# Nanobody design against a Limosilactobacillus HicB antitoxin

The target was a HicB family antitoxin of a type II toxin-antitoxin system from Limosilactobacillus.

Target sequence: MNKVTYPAVFTKTRKGIRVDFPDLPDAFAEGDDKQLAISNAKLSLAMVIIDQQTHFEEVPTPSCRSLVEAKYPVGTVCEITVDLDQY

Starting nanobody, numbered sequentially along the chain: QVQLQESGGGLVAAGGSLRLSCAASGNISSINPMGWYRQAPGKERELVASILTSRYIYYADSVKGRFTISRDNAKNTVYLAMASLKPEDTAVYYCAAGVWLDSSSGYYYPNYETYWGQGTQVTVSS

Folding the sequences together gives this model.
């Protein structure tokens, strides 16, 4: 299994929810509700990491949750785990 | 702790074909990306092709449609089939493998090392 976990910042928007990954700025998603936003975020995270792997680029080490919460006090921080083998 | 051994290089006429092989040994598995770089005289090493799974394959624009990367996971071996070779494909070709290092915390996370082969010369004559 090839699972990775990164903290993500959930922010309310006019149209729903935006998810950002502070450690991987190219990975982000939006969804009309939380479940859709999470599903889209998992796909975005997996694709960014796979692209970095196939270009032999270092994938950043995940920040700890509490550090991300301190930096982004307005958003809600949740950890998102993906199994890269599923993508 | 990973060793890569390339083979299959040589001299070939323009328009010809070659097949490179790279066998990996040591602490590596099917979840580690493998690929090929090349370096022509006076140029920087460039990524030519890489494979993580059969669905996640990269090709440089200069080789798309002419080169095919494939992988035999049972043998931990990656192949580069090169067709319609041109003089500008002349280079030393290096096998590469990316390896994830285990986390001391019990989670795995992306600490990454790249291992390189010794290289194999490909020369395309006009």
């Amino acid at each position: 299994m090839n699972k990775v976990t990164y903290p993500a910042v959930f922010t309310k928007t006019r149209k729903g929810i935006r998810v950002d990954f502070p450690d991987l700025p190219d990975a982000f998603a939006e969804g009309d509700d939380k479940q859709l936003a999470i599903s889209n975020a998992k796909l975005s995270l997996a694709m960014v990491i796979i692209d970095q792997q196939t270009h032999f680029e270092e994938v950043p080490t995940p920040s700890c949750r509490s550090l991300v919460e301190a930096k982004y006090p307005v958003g809600t921080v949740c950890e998102i785990t993906v199994d890269l083998d599923q993508y | 702790q990973v060793q890569l051994q390339e083979s299959g290089g040589g001299l070939v006429a323009a328009g010809g074909s070659l097949r490179l092989s790279c066998a990996a040994s040591g602490n590596i598995s099917s979840i580690n990306p493998m690929g090929w770089y090349r370096q022509a005289p006076g140029k920087e090493r460039e990524l030519v092709a890489s494979i993580l799974t059969s669905r996640y394959i990269y090709y440089a624009d200069s080789v798309k449609g002419r080169f095919t990367i494939s992988r035999d996971n049972a043998k931990n071996t990656v192949y580069l089939a090169m067709a319609s070779l041109k003089p500008e494909d002349t280079a030393v070709y290096y096998c590469a493998a990316g390896v994830w290092l285990d986390s001391s915390s019990g989670y795995y996370y992306p600490n990454y090392e790249t291992y390189w082969g010794q290289g194999t010369q490909v020369t395309v004559s006009s």

All structures and effects described here were computed, and none was confirmed by experiment.

## Step 1: Y56G/Y108F/Y109F

These changes replaced one tyrosine in the binder's CDR2 and two in CDR3. The starting design had no reliable placement on the target, so none had known contacts. The predicted interaction suffered. The variant was also unplaced, leaving the loss unexplained, and the start remained the current lead.

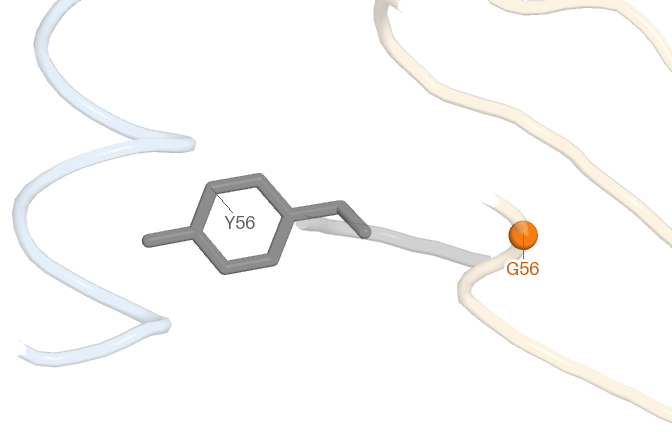
Y56G, with the old binder laid onto the new pose and no target residue near enough to draw; close-ups show old side chains in gray, new ones in orange and target residues in blue. Dashes in these pictures mark polar contacts in a single prediction; the discussion ignores those that don't recur across predictions.

## Step 2: P110L

Binder P110, in CDR3, had no established partner. Modeling suggested that leucine left binding about the same. No dependable pose emerged, and proline stayed.

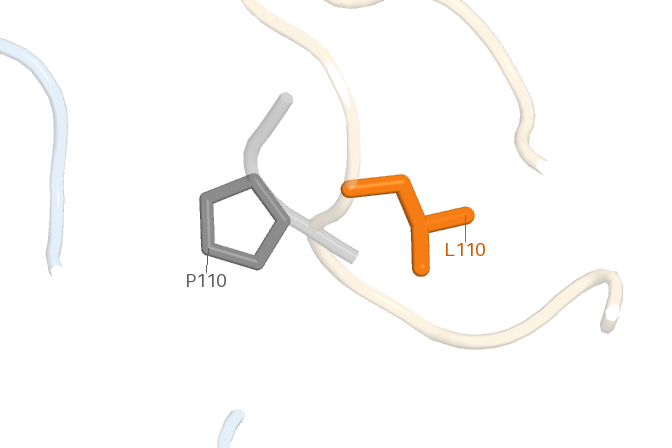
P110L, with the old binder laid onto the new pose and no target residue within drawing range.

## Step 3: S50I

This change put a branched hydrocarbon at binder S50 in CDR2, whose contacts were unknown. Predicted binding deteriorated against the current lead. With the pose still uncertain, no contact explained the drop.

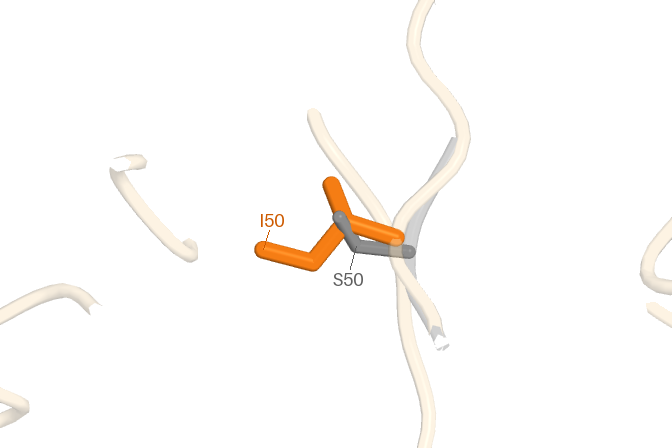
S50I, with the old binder laid onto the new pose and no target residue nearby to draw.

## Step 4: S50T/Y58S/Y107I

Binder S50 and Y58 in CDR2 and Y107 in CDR3 likewise lacked assigned partners. Together, the changes decreased computed affinity. The variant found no convincing placement, and none of the three could be singled out.

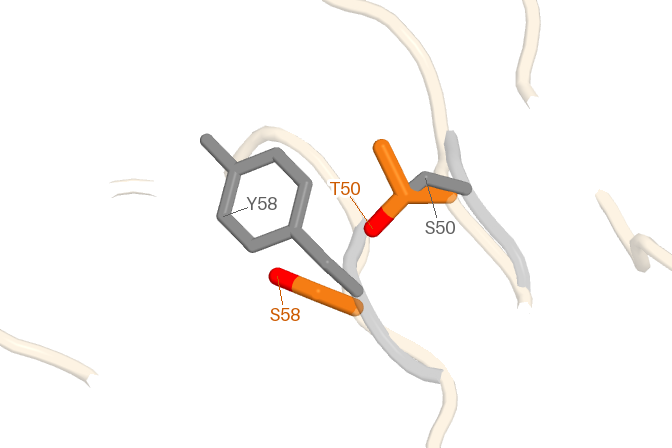
S50T/Y58S, with the old binder laid onto the new pose and no target residue close enough to show.

## Step 5: Y56R

Binder Y56, still without defined contacts, exchanged its aromatic ring for a positive charge. Incorporating arginine was predicted to make little difference to affinity. Both designs were unplaced, so this said little about the position, and tyrosine stayed.

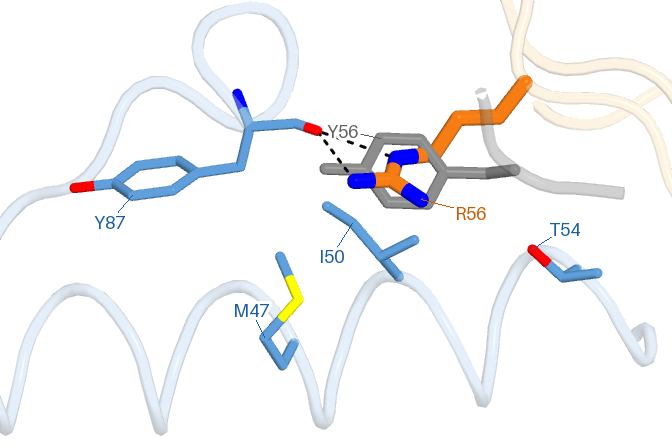
Y56R, with target M47, I50, T54 and Y87.

## Step 6: P33Y

Binder P33, in CDR1, had no known partner. Following P33Y, the modeled complex showed impaired binding. The pose remained unreliable and offered no explanation.

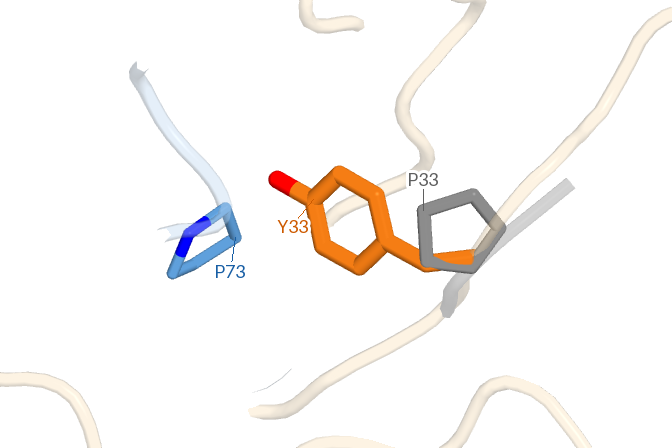
P33Y, with the old binder laid onto the new pose and target P73 drawn.

## Step 7: G35S

This change added a small polar side chain at binder G35 in CDR1, another position without established contacts. The predicted interaction weakened. Again there was no trustworthy pose to interpret, and the start stayed in the lead.

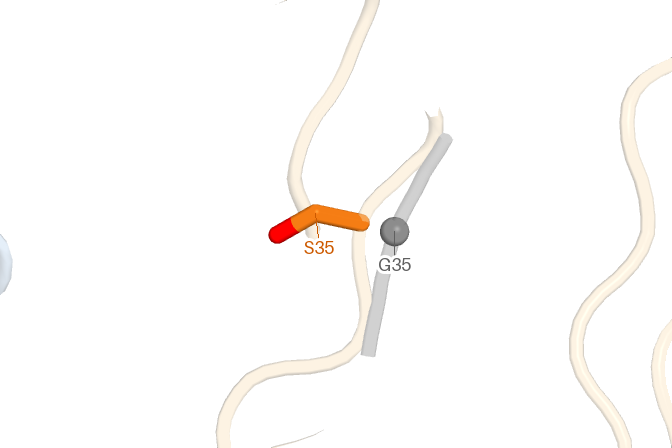
G35S, with the old binder laid onto the new pose and no target residue near enough to draw.

## Step 8: I31S

Binder I31 was a hydrophobic CDR1 residue with no assigned partner. Modeling suggested that serine tightened binding. The nanobody now had a credible pose, with its S31 hydrogen-bonded to target D85. A hydroxyl can pair with a carboxylate as isoleucine cannot, which may have helped settle the complex. This variant became the current lead.

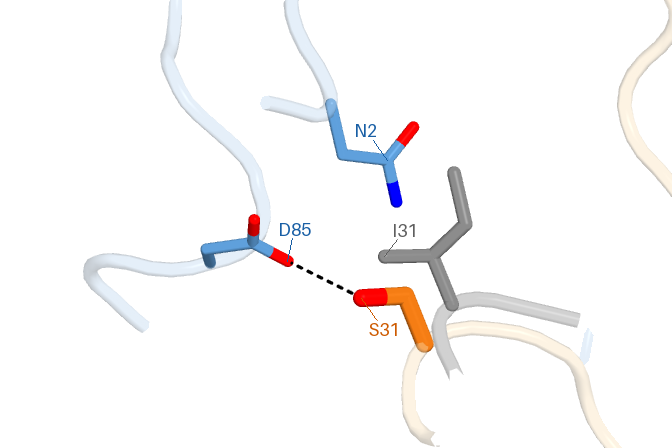
I31S, with target N2 and D85.

## Step 9: G35Y/L52Y/Y108W

In the current lead, binder G35 grazed target F56, binder L52 packed against target I50, and binder Y108 lightly touched target T61 and P62. Predicted binding deteriorated sharply, and the pose became unreliable. All three replacements were larger, so crowding was plausible, though no single change could be blamed.

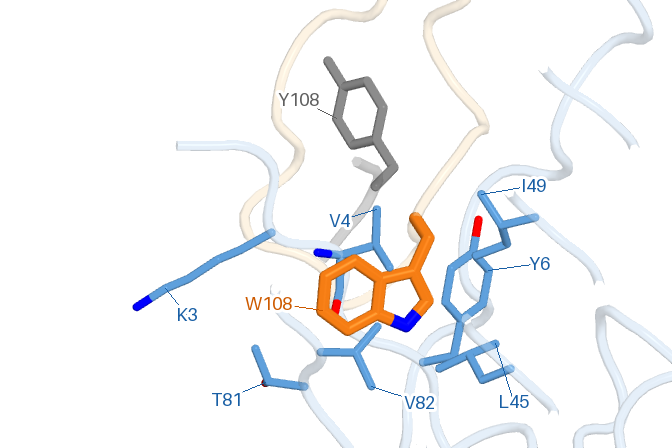
Y108W, with the variant laid onto the earlier pose and target K3, V4, Y6, L45, I49, T81 and V82 drawn.

## Step 10: Y112R

Binder Y112, in CDR3, brushed target Q53, F56 and E57. The change decreased computed affinity and left no dependable pose. Any attraction between arginine and the target's nearby glutamate apparently did not make up for losing the ring.

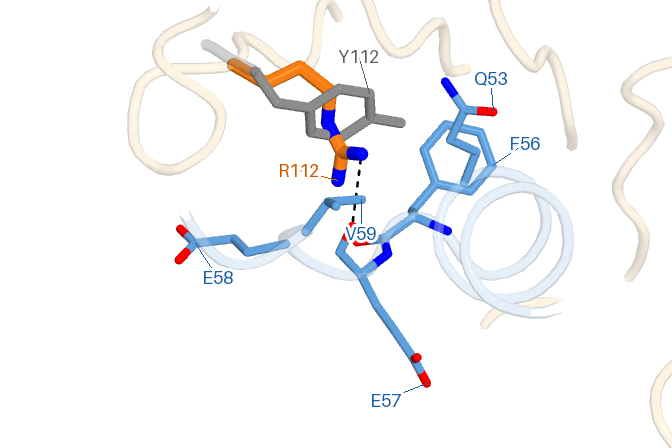
Y112R, with target Q53, F56, E57, E58 and V59.

## Step 11: Y56L

Binder Y56 now packed against target I50 and Y87 and hydrogen-bonded to the latter's backbone. Incorporating leucine was predicted to reduce affinity greatly, and the binder lost its placement. Leucine offers neither a flat ring nor a hydroxyl, and this pose probably relied on one or both. The neutral Y56R result had come before there was a settled interface to disturb.

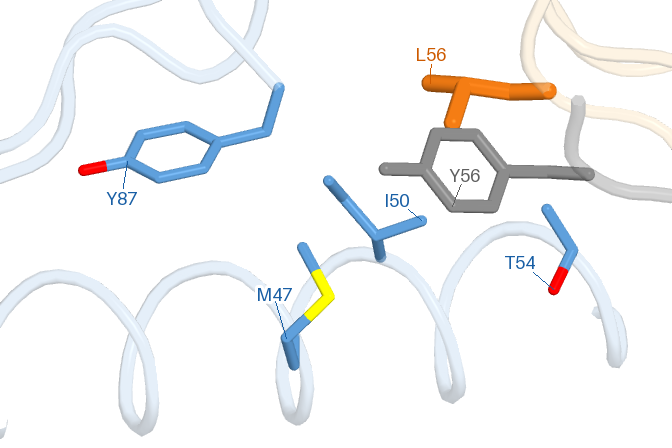
Y56L, with target M47, I50, T54 and Y87.

## Step 12: P33E/P110E/T114P

Binder P33 rested against target Q53 and F56. In CDR3, P110 grazed target V59, and T114 grazed target F56. Following these changes, modeled binding was severely impaired and no reliable pose remained. Two new charges beside hydrophobic residues may have been costly, as may moving prolines, which constrain loop shape.

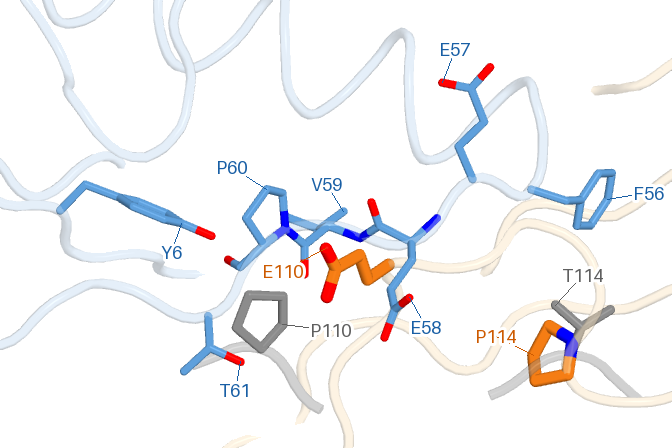
P110E/T114P, with the variant laid onto the earlier pose and target Y6, F56, E57, E58, V59, P60 and T61 drawn.

## Step 13: N32D/G98Q/L101I

Binder N32 in CDR1 and L101 in CDR3 had no persistent target contact, while G98 in CDR3 only skimmed target F56. The predicted interaction benefited greatly, and the variant became the current lead.

Binder Q98 packed against target F56, whereas D32 and I101 still made no lasting contact. Binder Y108 gained packing on target K3 and T81 and a backbone-to-backbone hydrogen bond with target T5, all strand residues. Binder framework residue L47 lost its packing on target F56. Glutamine may have filled space that glycine left empty while CDR3 settled against the strand, but the three changes were not tested separately.

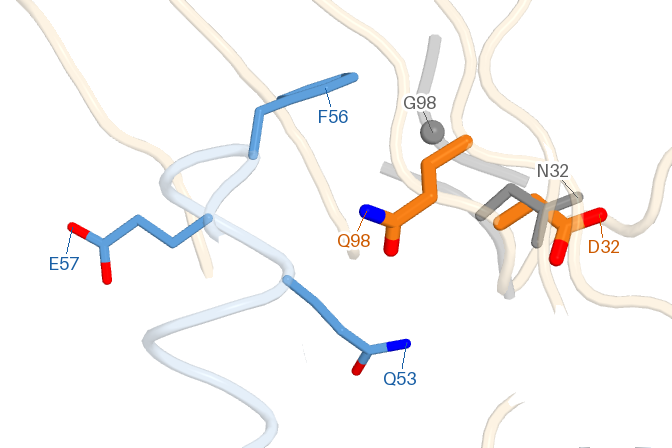
G98Q/N32D, with target Q53, F56 and E57.

## Step 14: D102S

Binder D102, in CDR3, made slight contact with target M1. Modeling suggested that serine left binding essentially unchanged. It touched that methionine just as lightly, so the charge seemed to matter little. Aspartate stayed.

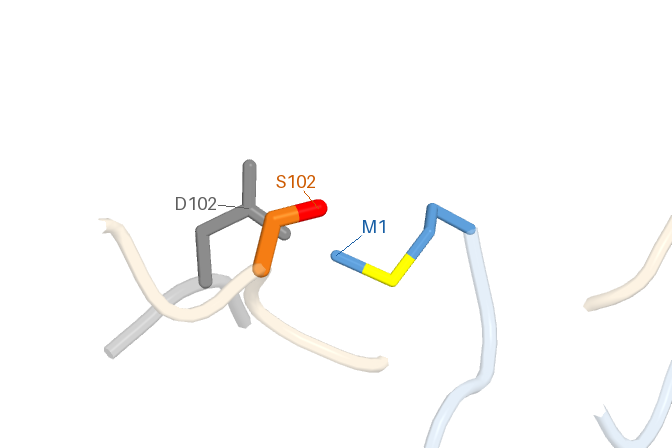
D102S, with target M1.

## Step 15: Y58H/D102S/Y107G

Binder Y58 packed against target H55, binder D102 grazed target M1, and binder Y107 had no persistent contact. Predicted binding deteriorated sharply against the current lead.

Binder H58 kept the packing and added a hydrogen bond to target H55, but binder Y56 lost its packing on target Y87. Neither S102 nor G107 held a contact. Since D102S alone had been neutral, the likelier causes were the smaller ring at 58 or a more flexible CDR3 with glycine at 107.

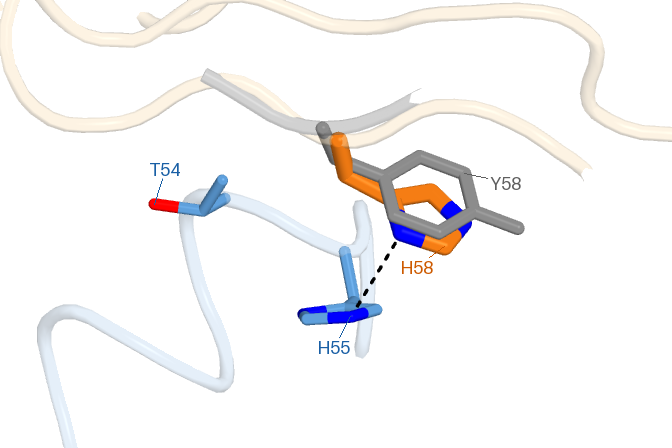
Y58H, with target T54 and H55.

## Step 16: L52F

Binder L52, in CDR2, packed against I50 and Q53 on a target helix. The change greatly decreased computed affinity. Phenylalanine kept both contacts and reached target T54, but binder W100 lost its packing on target V59. The bulkier ring may have nudged the binder out of register, which would also fit the earlier loss with the variant containing L52Y.

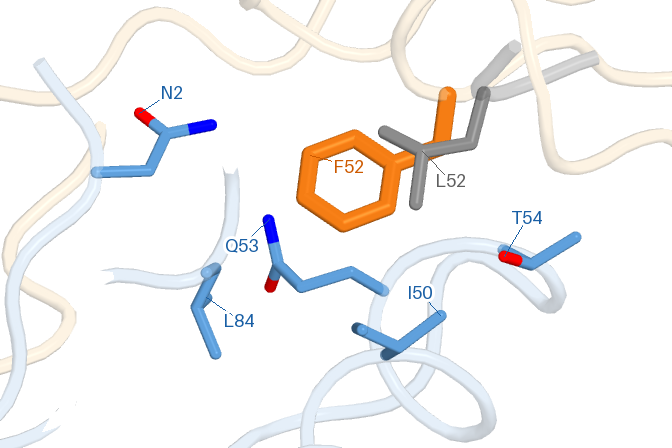
L52F, with target N2, I50, Q53, T54 and L84.

## Step 17: M34I/A97V/W100V

Binder M34 in CDR1 and A97 in CDR3 each grazed target F56, while binder W100 packed against target V4, Q53, V59 and L84. Incorporating the three changes was predicted to reduce affinity greatly.

Binder I34 and V97 kept their light contacts, but V100 held none. Binder Y108 also lost its packing on target K3 and V4 and its backbone bond to target T5. Valine was probably too short to span the tryptophan's largely hydrophobic site, although that change was not isolated.

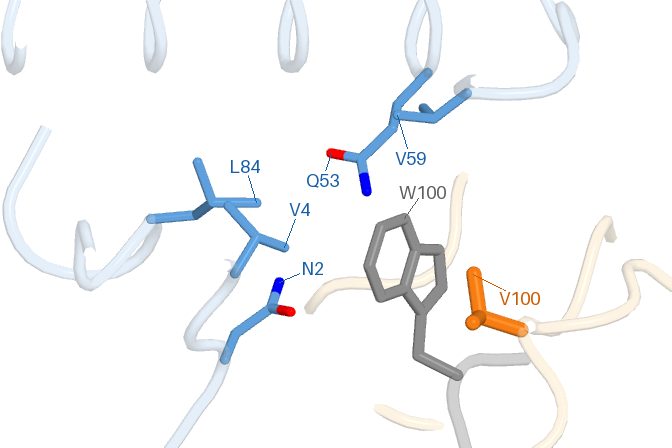
W100V, with target N2, V4, Q53, V59 and L84.

## Step 18: P33F

Binder P33 still lay against target Q53 and F56. Following P33F, modeled binding was severely impaired and the pose became unreliable. With tyrosine and the glutamate-containing variant also having fared poorly, proline's compact shape or rigid backbone seemed important here.

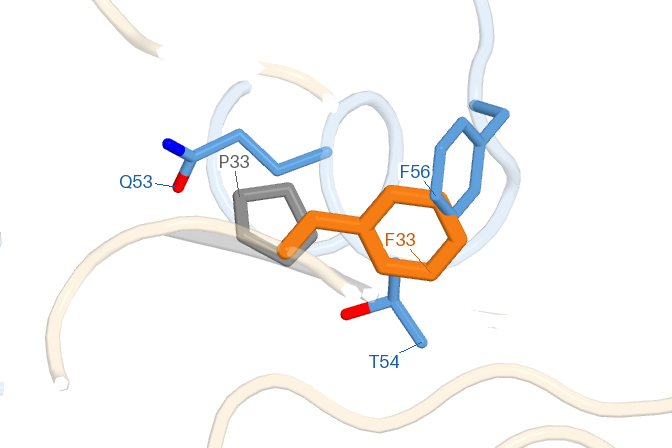
P33F, with the variant laid onto the earlier pose and target Q53, T54 and F56 drawn.

## Step 19: S31R

By this stage, binder S31 only brushed target N2 and D85. The predicted interaction benefited from arginine, and the variant became the current lead. Binder R31 packed against target D85, formed a salt bridge with it, and hydrogen-bonded to the backbone of target L84. Its reach and positive charge likely suited this acidic spot better than either serine or isoleucine.

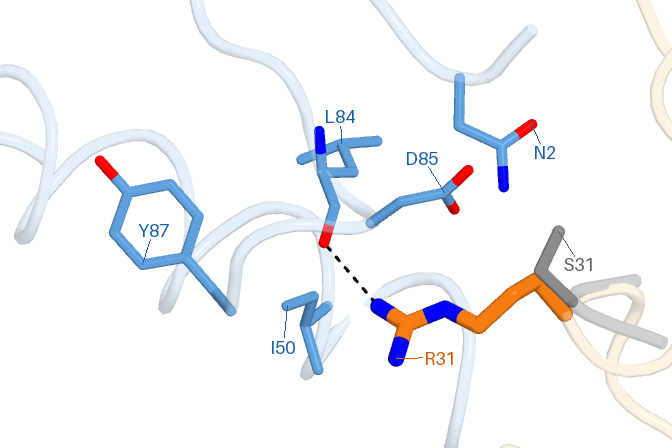
S31R, with target N2, I50, L84, D85 and Y87.

## What the predictions favor

The best design overall carried I31R/N32D/G98Q/L101I relative to the start. It had a confidently modeled interface and far better predicted binding.

Final sequence: QVQLQESGGGLVAAGGSLRLSCAASGNISSRDPMGWYRQAPGKERELVASILTSRYIYYADSVKGRFTISRDNAKNTVYLAMASLKPEDTAVYYCAAQVWIDSSSGYYYPNYETYWGQGTQVTVSS

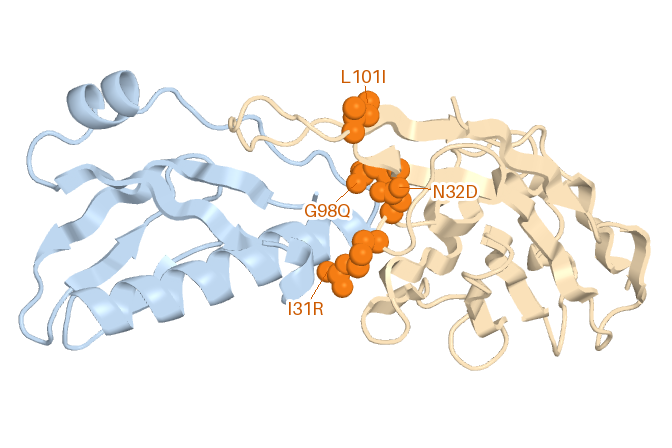
The final complex, with the target in pale blue, the binder in pale orange and side chains that differ from the start as orange spheres.

The predictions favor a hydrogen-bond donor at binder position 31, preferably a long, positive one that reaches target D85. They also favor close packing around target F56, supplied by binder P33, Y37, S50, A96 and Q98. In CDR2, the preferred arrangement has a medium-sized leucine at 52 against target I50, tyrosine at 56 against target I50 and Y87, and tyrosine at 58 against target H55.

In CDR3, the models favor a large aromatic at 100 spanning target Q53, V59 and L84, with binder Y108 lying along the target's K3–T5 strand. Binder P110 and Y112 cover target V59, while position 102 tolerates serine. Support for the residues at 58, 98, 100 and 108 comes from contacts and combined changes only.

The predictions argue against aromatic bulk at binder 33 or 52, leucine at 56, arginine at 112 and, less certainly, a small side chain at 100. They also caution against valuing a new contact in isolation, since variants that gained one at 52 or 58 lost packing elsewhere and were predicted to bind far more weakly.